# Fitting a minibinder along a transferase's strands

The starting design, an 80-residue minibinder, sat against a bacterial transferase, pairing its third and fourth strands with the target's backbone while its loops reached around the sides.

Target sequence: MGNNCVFTNTNIGNYCSISSNVEIISGTHPTRNYVSTHPVFYSKETPLRFSYVNFTSFNEHKLTEEGHSLDIGNDVWIGNHVCILEGVTIGDGAIIAAGSMVVKDVAPYSIVGGVPAKLIRKRFSDTEISKLQQLKWWFWSQEKIKENLENFSNILDFLEVYTKSNA

Starting binder: SVTVTFDLGGYTVSITLERDERNPNRARLDLIIERDSDSDSNPSSRDSKIDIFFSRDPDDKDLWKIYISINGESRLRIIR

Backbone model:
């Protein structure tokens, strides 16, 4: 499989950026309670065209609650050479550092990295993140974004504009 | 759903994009980028750099813009 990028059954939001060599890792083997991880012991059909069992007893695919292999929010940046386990949800505004193996959900506005990926830090304070999640600027019309464009380079200026408009 | 297939930068790109009926600001994506077989004979192409940007079309909420760059060659696609 010499593919540089593979996304299947992925739900994705607005304003996402994805770098090279990013892929979803699909297909899993039972690692708990089963004596063997080999499919001939739990799947009635295998690529070897034989099996020791008459029915499949383990689901090899994990999906998100929405039924996708991967859910990606809005304003997400995924660095190069990232692998993402099937069934993960990546929250709005998250950043996945290059070279990471993502094995669980990533909270909004989190920067994660490593193998397995762990939280490095949040992009903003908890208060700022809460305001951004309420504001949902990625749903704004083009006109509203353009009217506020100069404030996109500074989180404090950006959130002050929201306060003035909402007043 | 609509599948768009094209060659870019020594690769074949296949994109399937469907609107999410439950959340129209989101889409379901299948994206496969595969190296063309004749590009395997060129060692320099093994260091491929791919950048992908997704944005909903600002002028038509039923459309998506997908920008893909592979090895300095790029393509902008607008997909319903």
């Amino acid at each position: 499989m010499g593919n540089n990028c593979v996304f299947t059954n992925t739900n994705i939001g607005n304003y996402c950026s994805i770098s090279s060599n990013v892929e979803i890792i699909s297909g899993t083997h039972p690692t708990r309670n089963y004596v063997s991880t080999h499919p001939v012991f739990y799947s009635k059909e295998t690529p070897l065209r034989f099996s020791y069992v008459n029915f499949t007893s383990f689901n090899e695919h994990k999906l998100t609650e929405e039924g996708h292999s991967l859910d990606i929010g809005n304003d997400v940046w995924i660095g190069n050479h990232v692998c993402i386990l099937e069934g993960v949800t990546i929250g709005d505004g998250a950043i996945i550092a290059a070279g990471s193996m993502v094995v669980k959900d990533v909270a909004p506005y989190s920067i994660v990295g490593g193998v397995p990926a762990k939280l490095i830090r949040k992009r903003f304070s908890d208060t700022e993140i809460s305001k951004l999640q309420q504001l949902k600027w990625w749903f704004w019309s083009q006109e509203k974004i353009k009217e506020n464009l100069e404030n996109f380079s500074n989180i404090l200026d950006f959130l002050e504009v929201y306060t003035k408009s909402n007043a | 759903s609509v599948t768009v297939t094209f060659d870019l930068g020594g690769y074949t790109v296949s994109i399937t994009l469907e609107r999410d009926e439950r959340n129209p600001n989101r889409a379901r994506l299948d994206l496969i980028i595969e190296r063309d077989s004749d590009s395997d004979s060129n060692p320099s192409s093994r260091d491929s750099k791919i950048d992908i940007f997704f944005s909903r079309d600002p002028d038509d909420k039923d459309l998506w813009k997908i920008y893909i760059s592979i090895n300095g060659e790029s393509r902008l696609r607008i997909i319903r």

All structures and binding effects described here were computed, not measured. Each candidate was made from, and compared with, the best design so far, called the parent. Mutations were always in the binder and came in groups, so their individual roles are inferences.

## The paired strands and neighbouring loops

The first candidate changed Arg22 to Met and Phe53 to Tyr. The loop arginine had grazed target Glu66, and the phenylalanine had rested on target Ser17. The pair was predicted to be harmful and was dropped. Met22 found no steady partner and Tyr53 still lay on Ser17, so the contacts explain little.

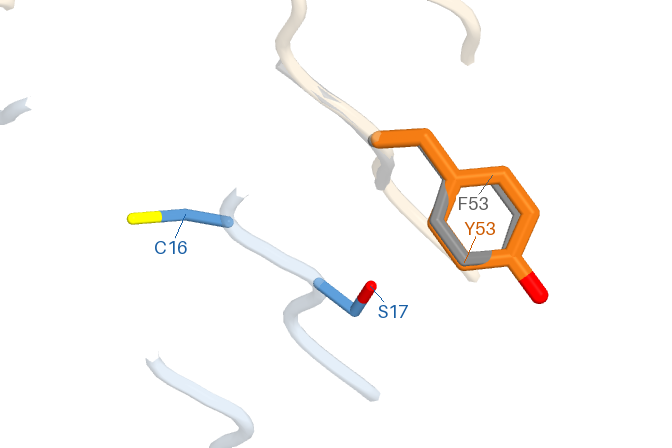
Phe53 to Tyr near target Cys16 and Ser17, with the old side chain gray, the new one orange and target residues blue. Dashes in these pictures mark polar contacts in a single prediction; a bond that most other predictions lack is treated as absent in the text.

Next came Tyr11 to Arg and Asp30 to Pro. Tyr11 had packed against and hydrogen-bonded to target Asn4, while Asp30 had bonded to the backbone of target Asn9. The modelled interface deteriorated sharply, leaving no reliable pose. Proline lacks a backbone NH and may have disrupted the third strand, though losing the tyrosine could also have mattered.

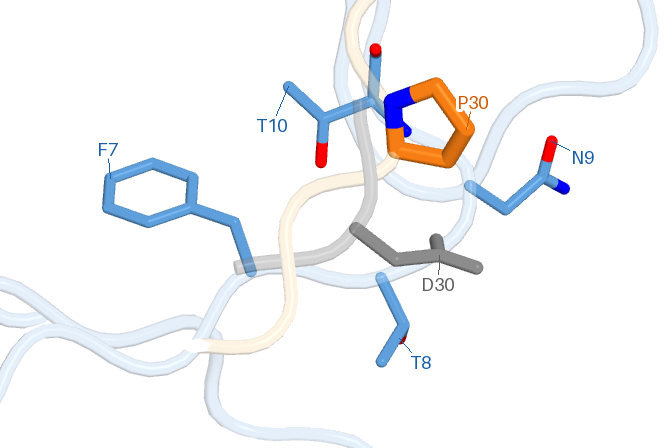
Asp30 to Pro beside target Phe7, Thr8, Asn9 and Thr10.

Arg26 to Lys was tried with Glu34 to Gln. The arginine had hydrogen-bonded to target Asn11 and the backbone of Ile72, and the glutamate had leaned on target Asn3. This combination was predicted to be harmful. Lys26 kept the Ile72 bond but none to Asn11, and Gln34 lost steady contact; either loss might have been responsible.

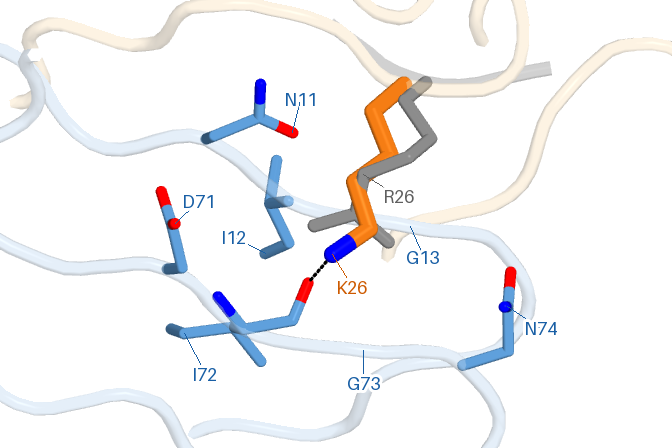
Arg26 to Lys near target Asn11, Ile12, Gly13 and Ile72.

On the fourth strand, Ile50 to Tyr accompanied Phe54 to Leu. Ile50 had touched target Asn4 and Ser20, and Phe54 had covered target Ile12 and Ile18. The modelled interface deteriorated, so the starting design remained the parent. Tyr50 reached target Val6 and Asn21, but Leu54 no longer touched Ile18, perhaps being too small to span that hydrophobic patch.

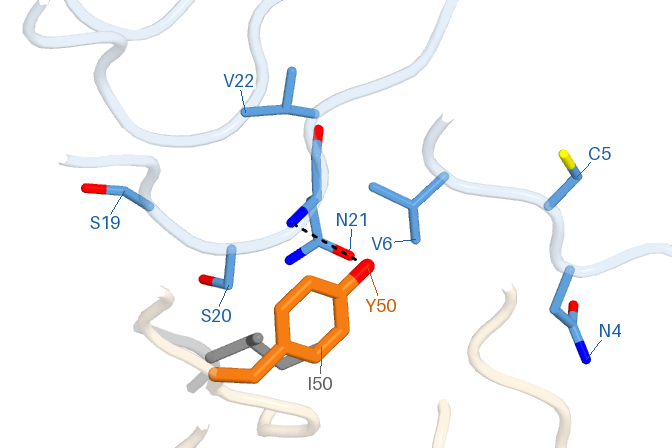
Ile50 to Tyr among target Asn4, Val6, Ser20 and Asn21.

Another candidate combined Arg28 to Ile with Asp47 to Glu. Arg28 had lain against target Asn9 and His68, whereas Asp47 had no steady partner. The mutations were predicted to be helpful, and both entered the parent. Ile28 kept the same neighbours and Glu47 stayed free. Isoleucine branches at its beta carbon, a shape that favors strands and may have steadied this one.

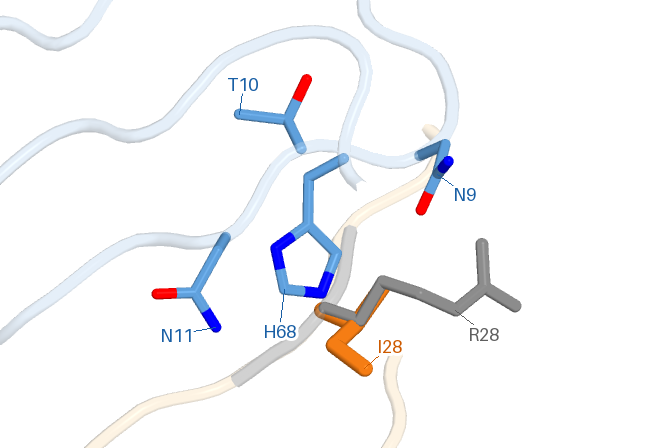
Arg28 to Ile beside target Asn9, Asn11 and His68.

## Backbone pairing from Asn4 to Ser20 of the target

Ile50 to Leu was paired with Arg56 to Asp. Ile50 had made backbone bonds to target Ser20, and Arg56 one to target Asn14. The result was predicted to be very harmful. Leu50 paired with target Ile18 and Ser19 instead, Asp56 merely brushed target Gln142, and binder Ile33 lost target Cys5. The strand had apparently slipped, possibly through lost beta branching or the reversed charge.

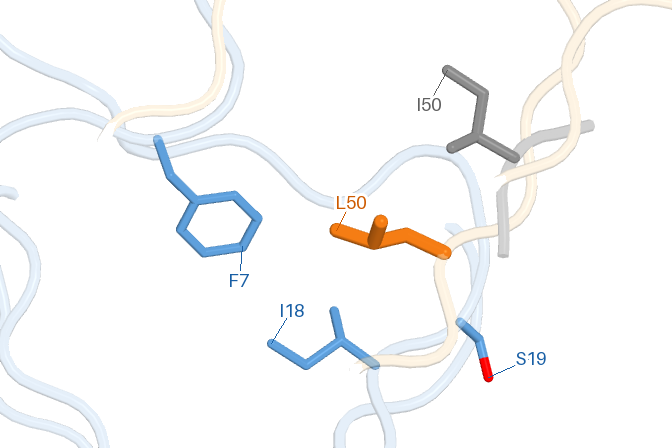
Ile50 to Leu near target Phe7, Ile18 and Ser19, with the old binder overlaid on the new pose.

The following candidate changed Ile50 to Val and Phe53 to His, at the contacts with target Ser20 and Ser17 respectively. The modelled interface improved, making this the new parent. Val50 preserved the Ser20 pairing, His53 hydrogen-bonded to Ser17, and binder Ile33 gained packing on target Asn4. Valine retained beta branching, while histidine offered the serine a polar partner that phenylalanine could not.

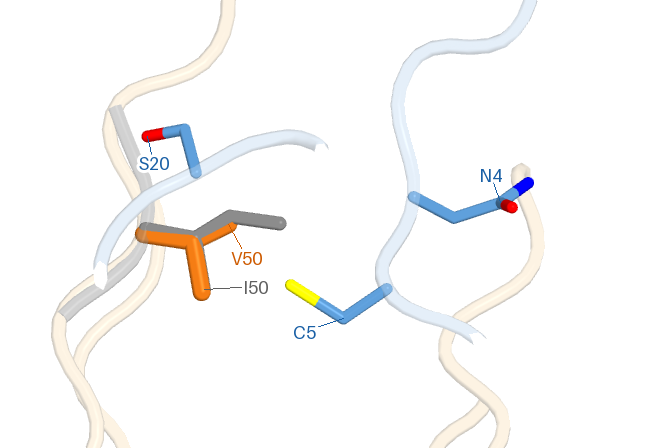
Ile50 to Val near target Asn4, Cys5 and Ser20.

Ile28 to Glu and Leu29 to Tyr altered adjacent third-strand residues. Ile28 had touched target Asn9, Asn11 and His68, and Leu29 had paired with the backbone of target Thr10. The modelled interface deteriorated severely, and no dependable pose emerged. Glutamate's weaker strand preference or tyrosine's bulk could have upset the pairing.

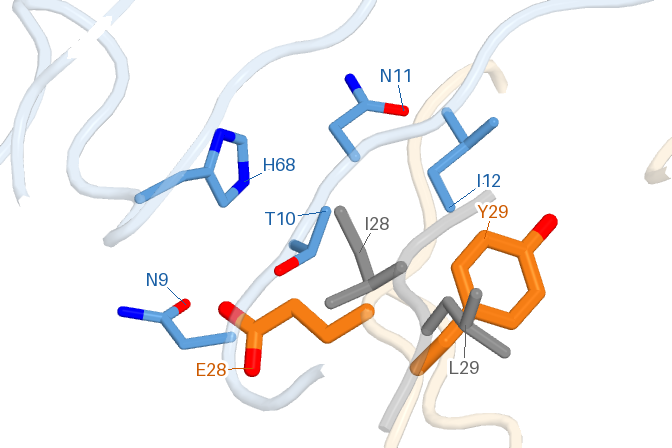
Leu29 to Tyr and Ile28 to Glu near target Asn9, Thr10, Ile12 and His68.

Asp20 to Asn came with Ser55 to Met. Asp20 had hydrogen-bonded to target Asn11, and Ser55 had touched target Tyr15. Predicted to be helpful, both were carried forward. Asn20 kept its bond without the charge, and Met55 plausibly gave the tyrosine ring more nonpolar surface. Binder Leu29 gained backbone pairing with target Asn9, although Arg26 lost its bonds to Asn11.

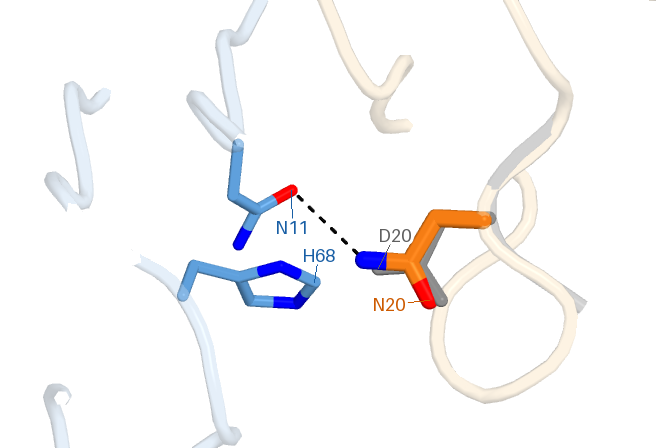
Asp20 to Asn near target Asn11 and His68.

## Along the binder's third strand

One candidate combined Ala27 to Ile, Glu34 to Ile and Lys61 to His. Ala27 had paired with the backbone of target Ile12; Glu34 had skimmed target Gly2 and Asn3, and Lys61 target Phe139. The trio was predicted to be very harmful. With no trustworthy pose, the cause remained unclear.

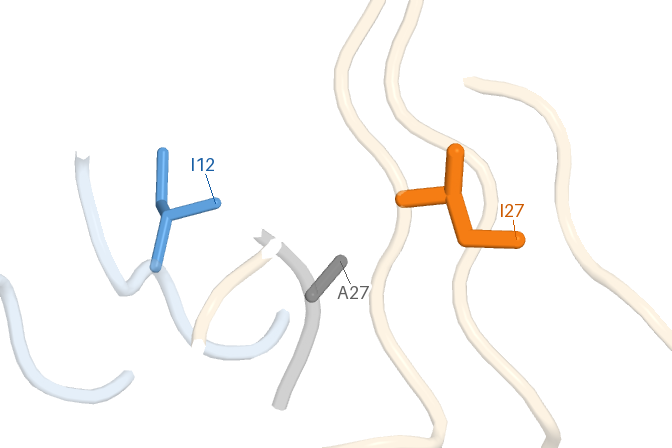
Ala27 to Ile beside target Ile12, with the variant overlaid on the parent's pose.

Ala27 to Leu was then tested with Ile32 to Val, whose old side chain had only brushed target Asn3, Cys5 and Val6. The modelled interface deteriorated markedly. Leu27 retained alanine's backbone pairing with target Ile12, and Val32 just grazed Cys5. However, binder Tyr11, Arg35 and Ile52 lost contacts with target Asn4, Gly2 and Cys5 respectively, suggesting that this end had loosened.

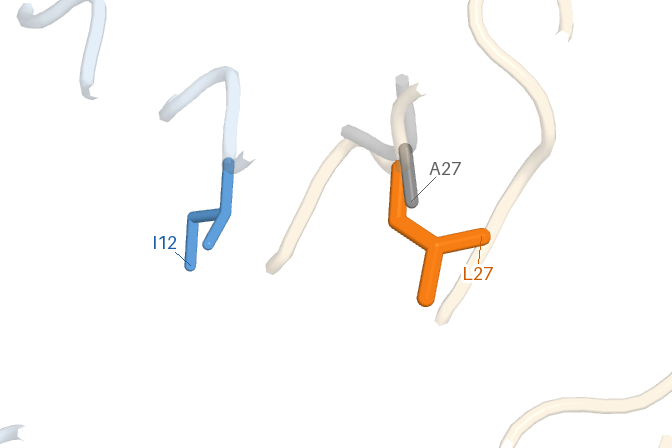
Ala27 to Leu beside target Ile12.

Ile32 to Leu and Lys49 to Glu both replaced marginal contacts, the former around target Asn3 and the latter at target Ser20. They were predicted to be harmless but brought no clear gain, so the parent stayed. Leu32 settled on Asn3, and Glu49 remained peripheral, which may explain why reversing its charge was tolerated.

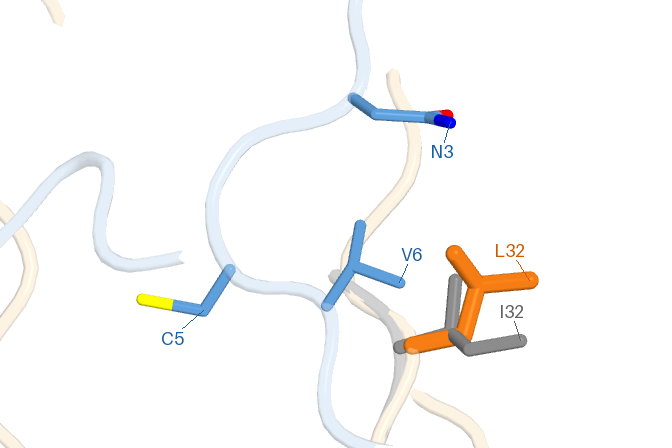
Ile32 to Leu near target Asn3, Cys5 and Val6.

Arg26 to Lys and Ala27 to Leu returned together, joined by Arg77 to Val. Arg26 had bonded to the backbone of target Ile72, Ala27 had paired with target Ile12, and Arg77 had no steady contact. The modelled interface improved, and all three passed into the parent. Both bonding arrangements survived, Lys26 also touched target Gly13, and Val77 stayed unengaged, perhaps supporting its own strand. This cast suspicion on the mutations that had previously accompanied Lys26 and Leu27: Gln34 and Val32.

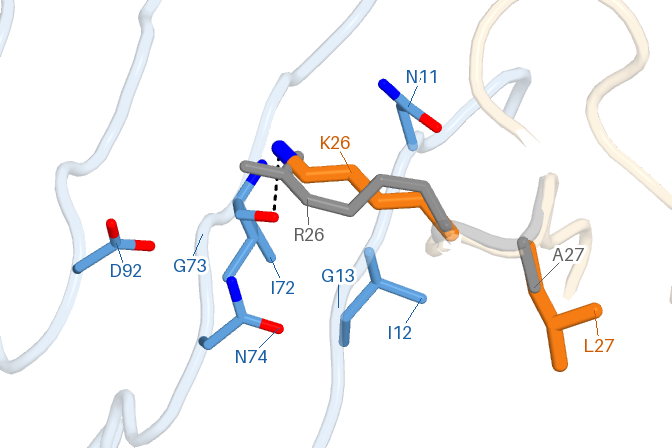
Arg26 to Lys and Ala27 to Leu near target Asn11, Ile12, Gly13 and Ile72.

## The two ends of the paired strands

Glu34 to Asn was combined with Val50 to Lys, replacing residues that had rested on target Asn3 and Ser20. The pair was predicted to be harmful. Asn34 bonded to the backbone of target Asn4 and Lys50 held Ser20, but binder Ile33 lost its Asn4 packing and its backbone pairing with target Cys5. The new bond may have come at the expense of strand alignment.

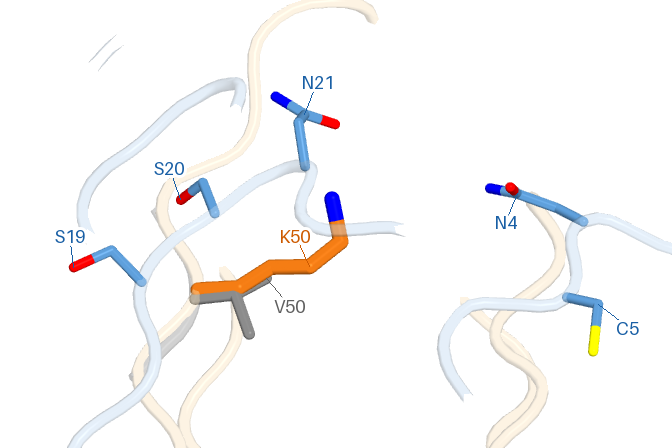
Val50 to Lys near target Asn4, Cys5 and Ser20.

Lys26 to Arg came with Arg56 to Gln. Lys26 had bonded to target Ile72; Arg56 had bonded to target Asn14 and touched Phe139. The modelled interface was essentially unchanged, and the parent was retained. Arg26 regained hydrogen bonds to target Asn11, while Gln56 kept the Asn14 bond but left Phe139. Either the effects cancelled or neither mattered much.

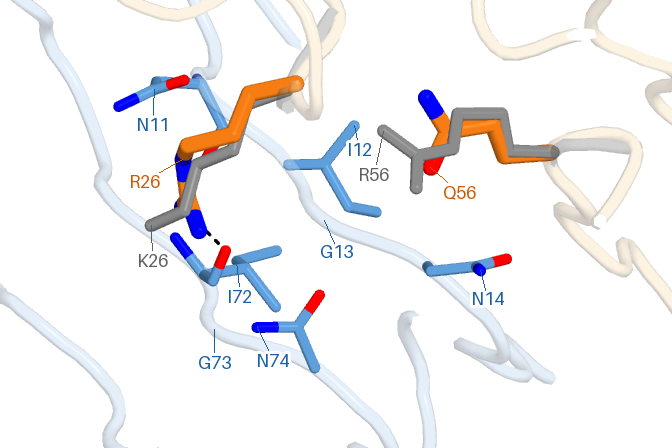
Lys26 to Arg and Arg56 to Gln near target Asn11, Gly13, Asn14 and Ile72.

Another candidate made Lys26 to His, Leu29 to Tyr and His53 to Met. The old residues had, respectively, bonded to target Ile72, packed on target Phe7 and bonded to target Ser17. The modelled interface deteriorated greatly. His26 bonded to target Asn11 instead of Ile72, and Met53 scarcely reached Ser17. Tyr29 added packing on target Thr10 and Ile12, yet both candidates carrying it fared badly, suggesting a poor fit.

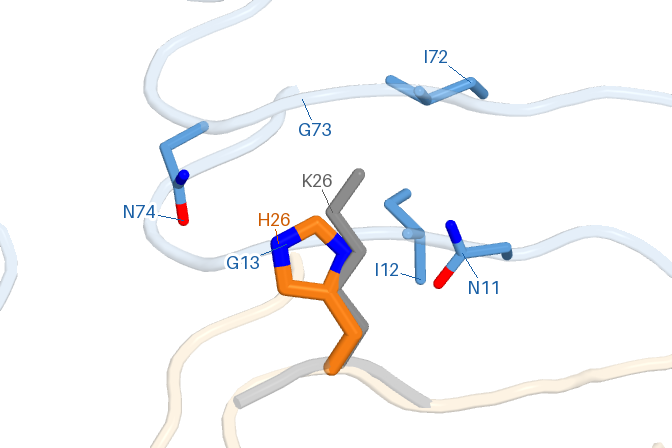
Lys26 to His near target Asn11, Gly13, Ile72 and Gly73.

Leu27 to Tyr was tried with Ile32 to Val. Leu27 had paired with target Ile12, and Ile32 had lightly touched target Asn3 and Cys5. The mutations were predicted to be harmful and were discarded. Their own contacts changed little, but binder His53 lost packing on target Ser17 and Trp64 on target Asn14. Val32 again coincided with a setback, for reasons the contacts leave unclear.

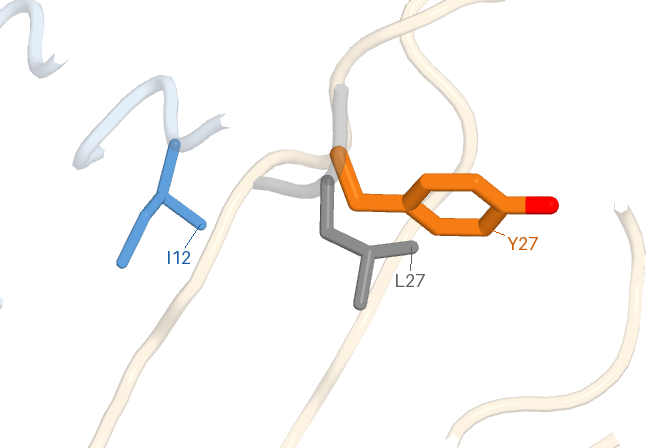
Leu27 to Tyr beside target Ile12.

## What this target favors

The best design was the parent established by Lys26, Leu27 and Val77, which also carried Asn20, Ile28, Glu47, Val50, His53 and Met55. Its interface was confidently modelled and predicted to be far better than the start.

Best design: SVTVTFDLGGYTVSITLERNERNPNKLILDLIIERDSDSDSNPSSRESKVDIHFMRDPDDKDLWKIYISINGESRLVIIR

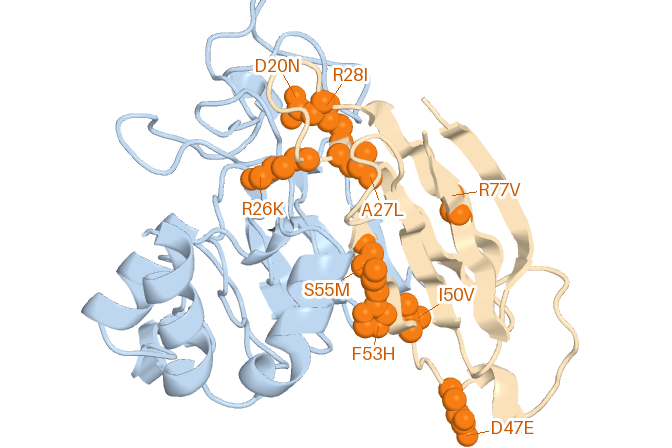
The final complex, with the target pale blue, the binder pale orange and side chains differing from the start as orange spheres.

The predictions favored intact backbone pairing: binder positions 27, 29, 31 and 33 along target residues 4 to 12, and positions 50, 52 and 54 along target residues 15 to 20. Hydrophobic side chains supported it, with binder Leu29 and Leu31 on target Phe7, Ile33 on target Cys5, Phe54 across target Ile12 and Ile18, and Met55 on target Tyr15. Beta-branched residues suited binder positions 28 and 50.

At the polar sites, the predictions favored binder His53 facing target Ser17, Asn20 facing target Asn11, and a long, positive lysine or arginine at 26 reaching the backbone of target Ile72. They argued against proline at binder position 30, tyrosine at 29, valine at 32, aspartate at 56 and replacing Glu34, although none of these was tested alone.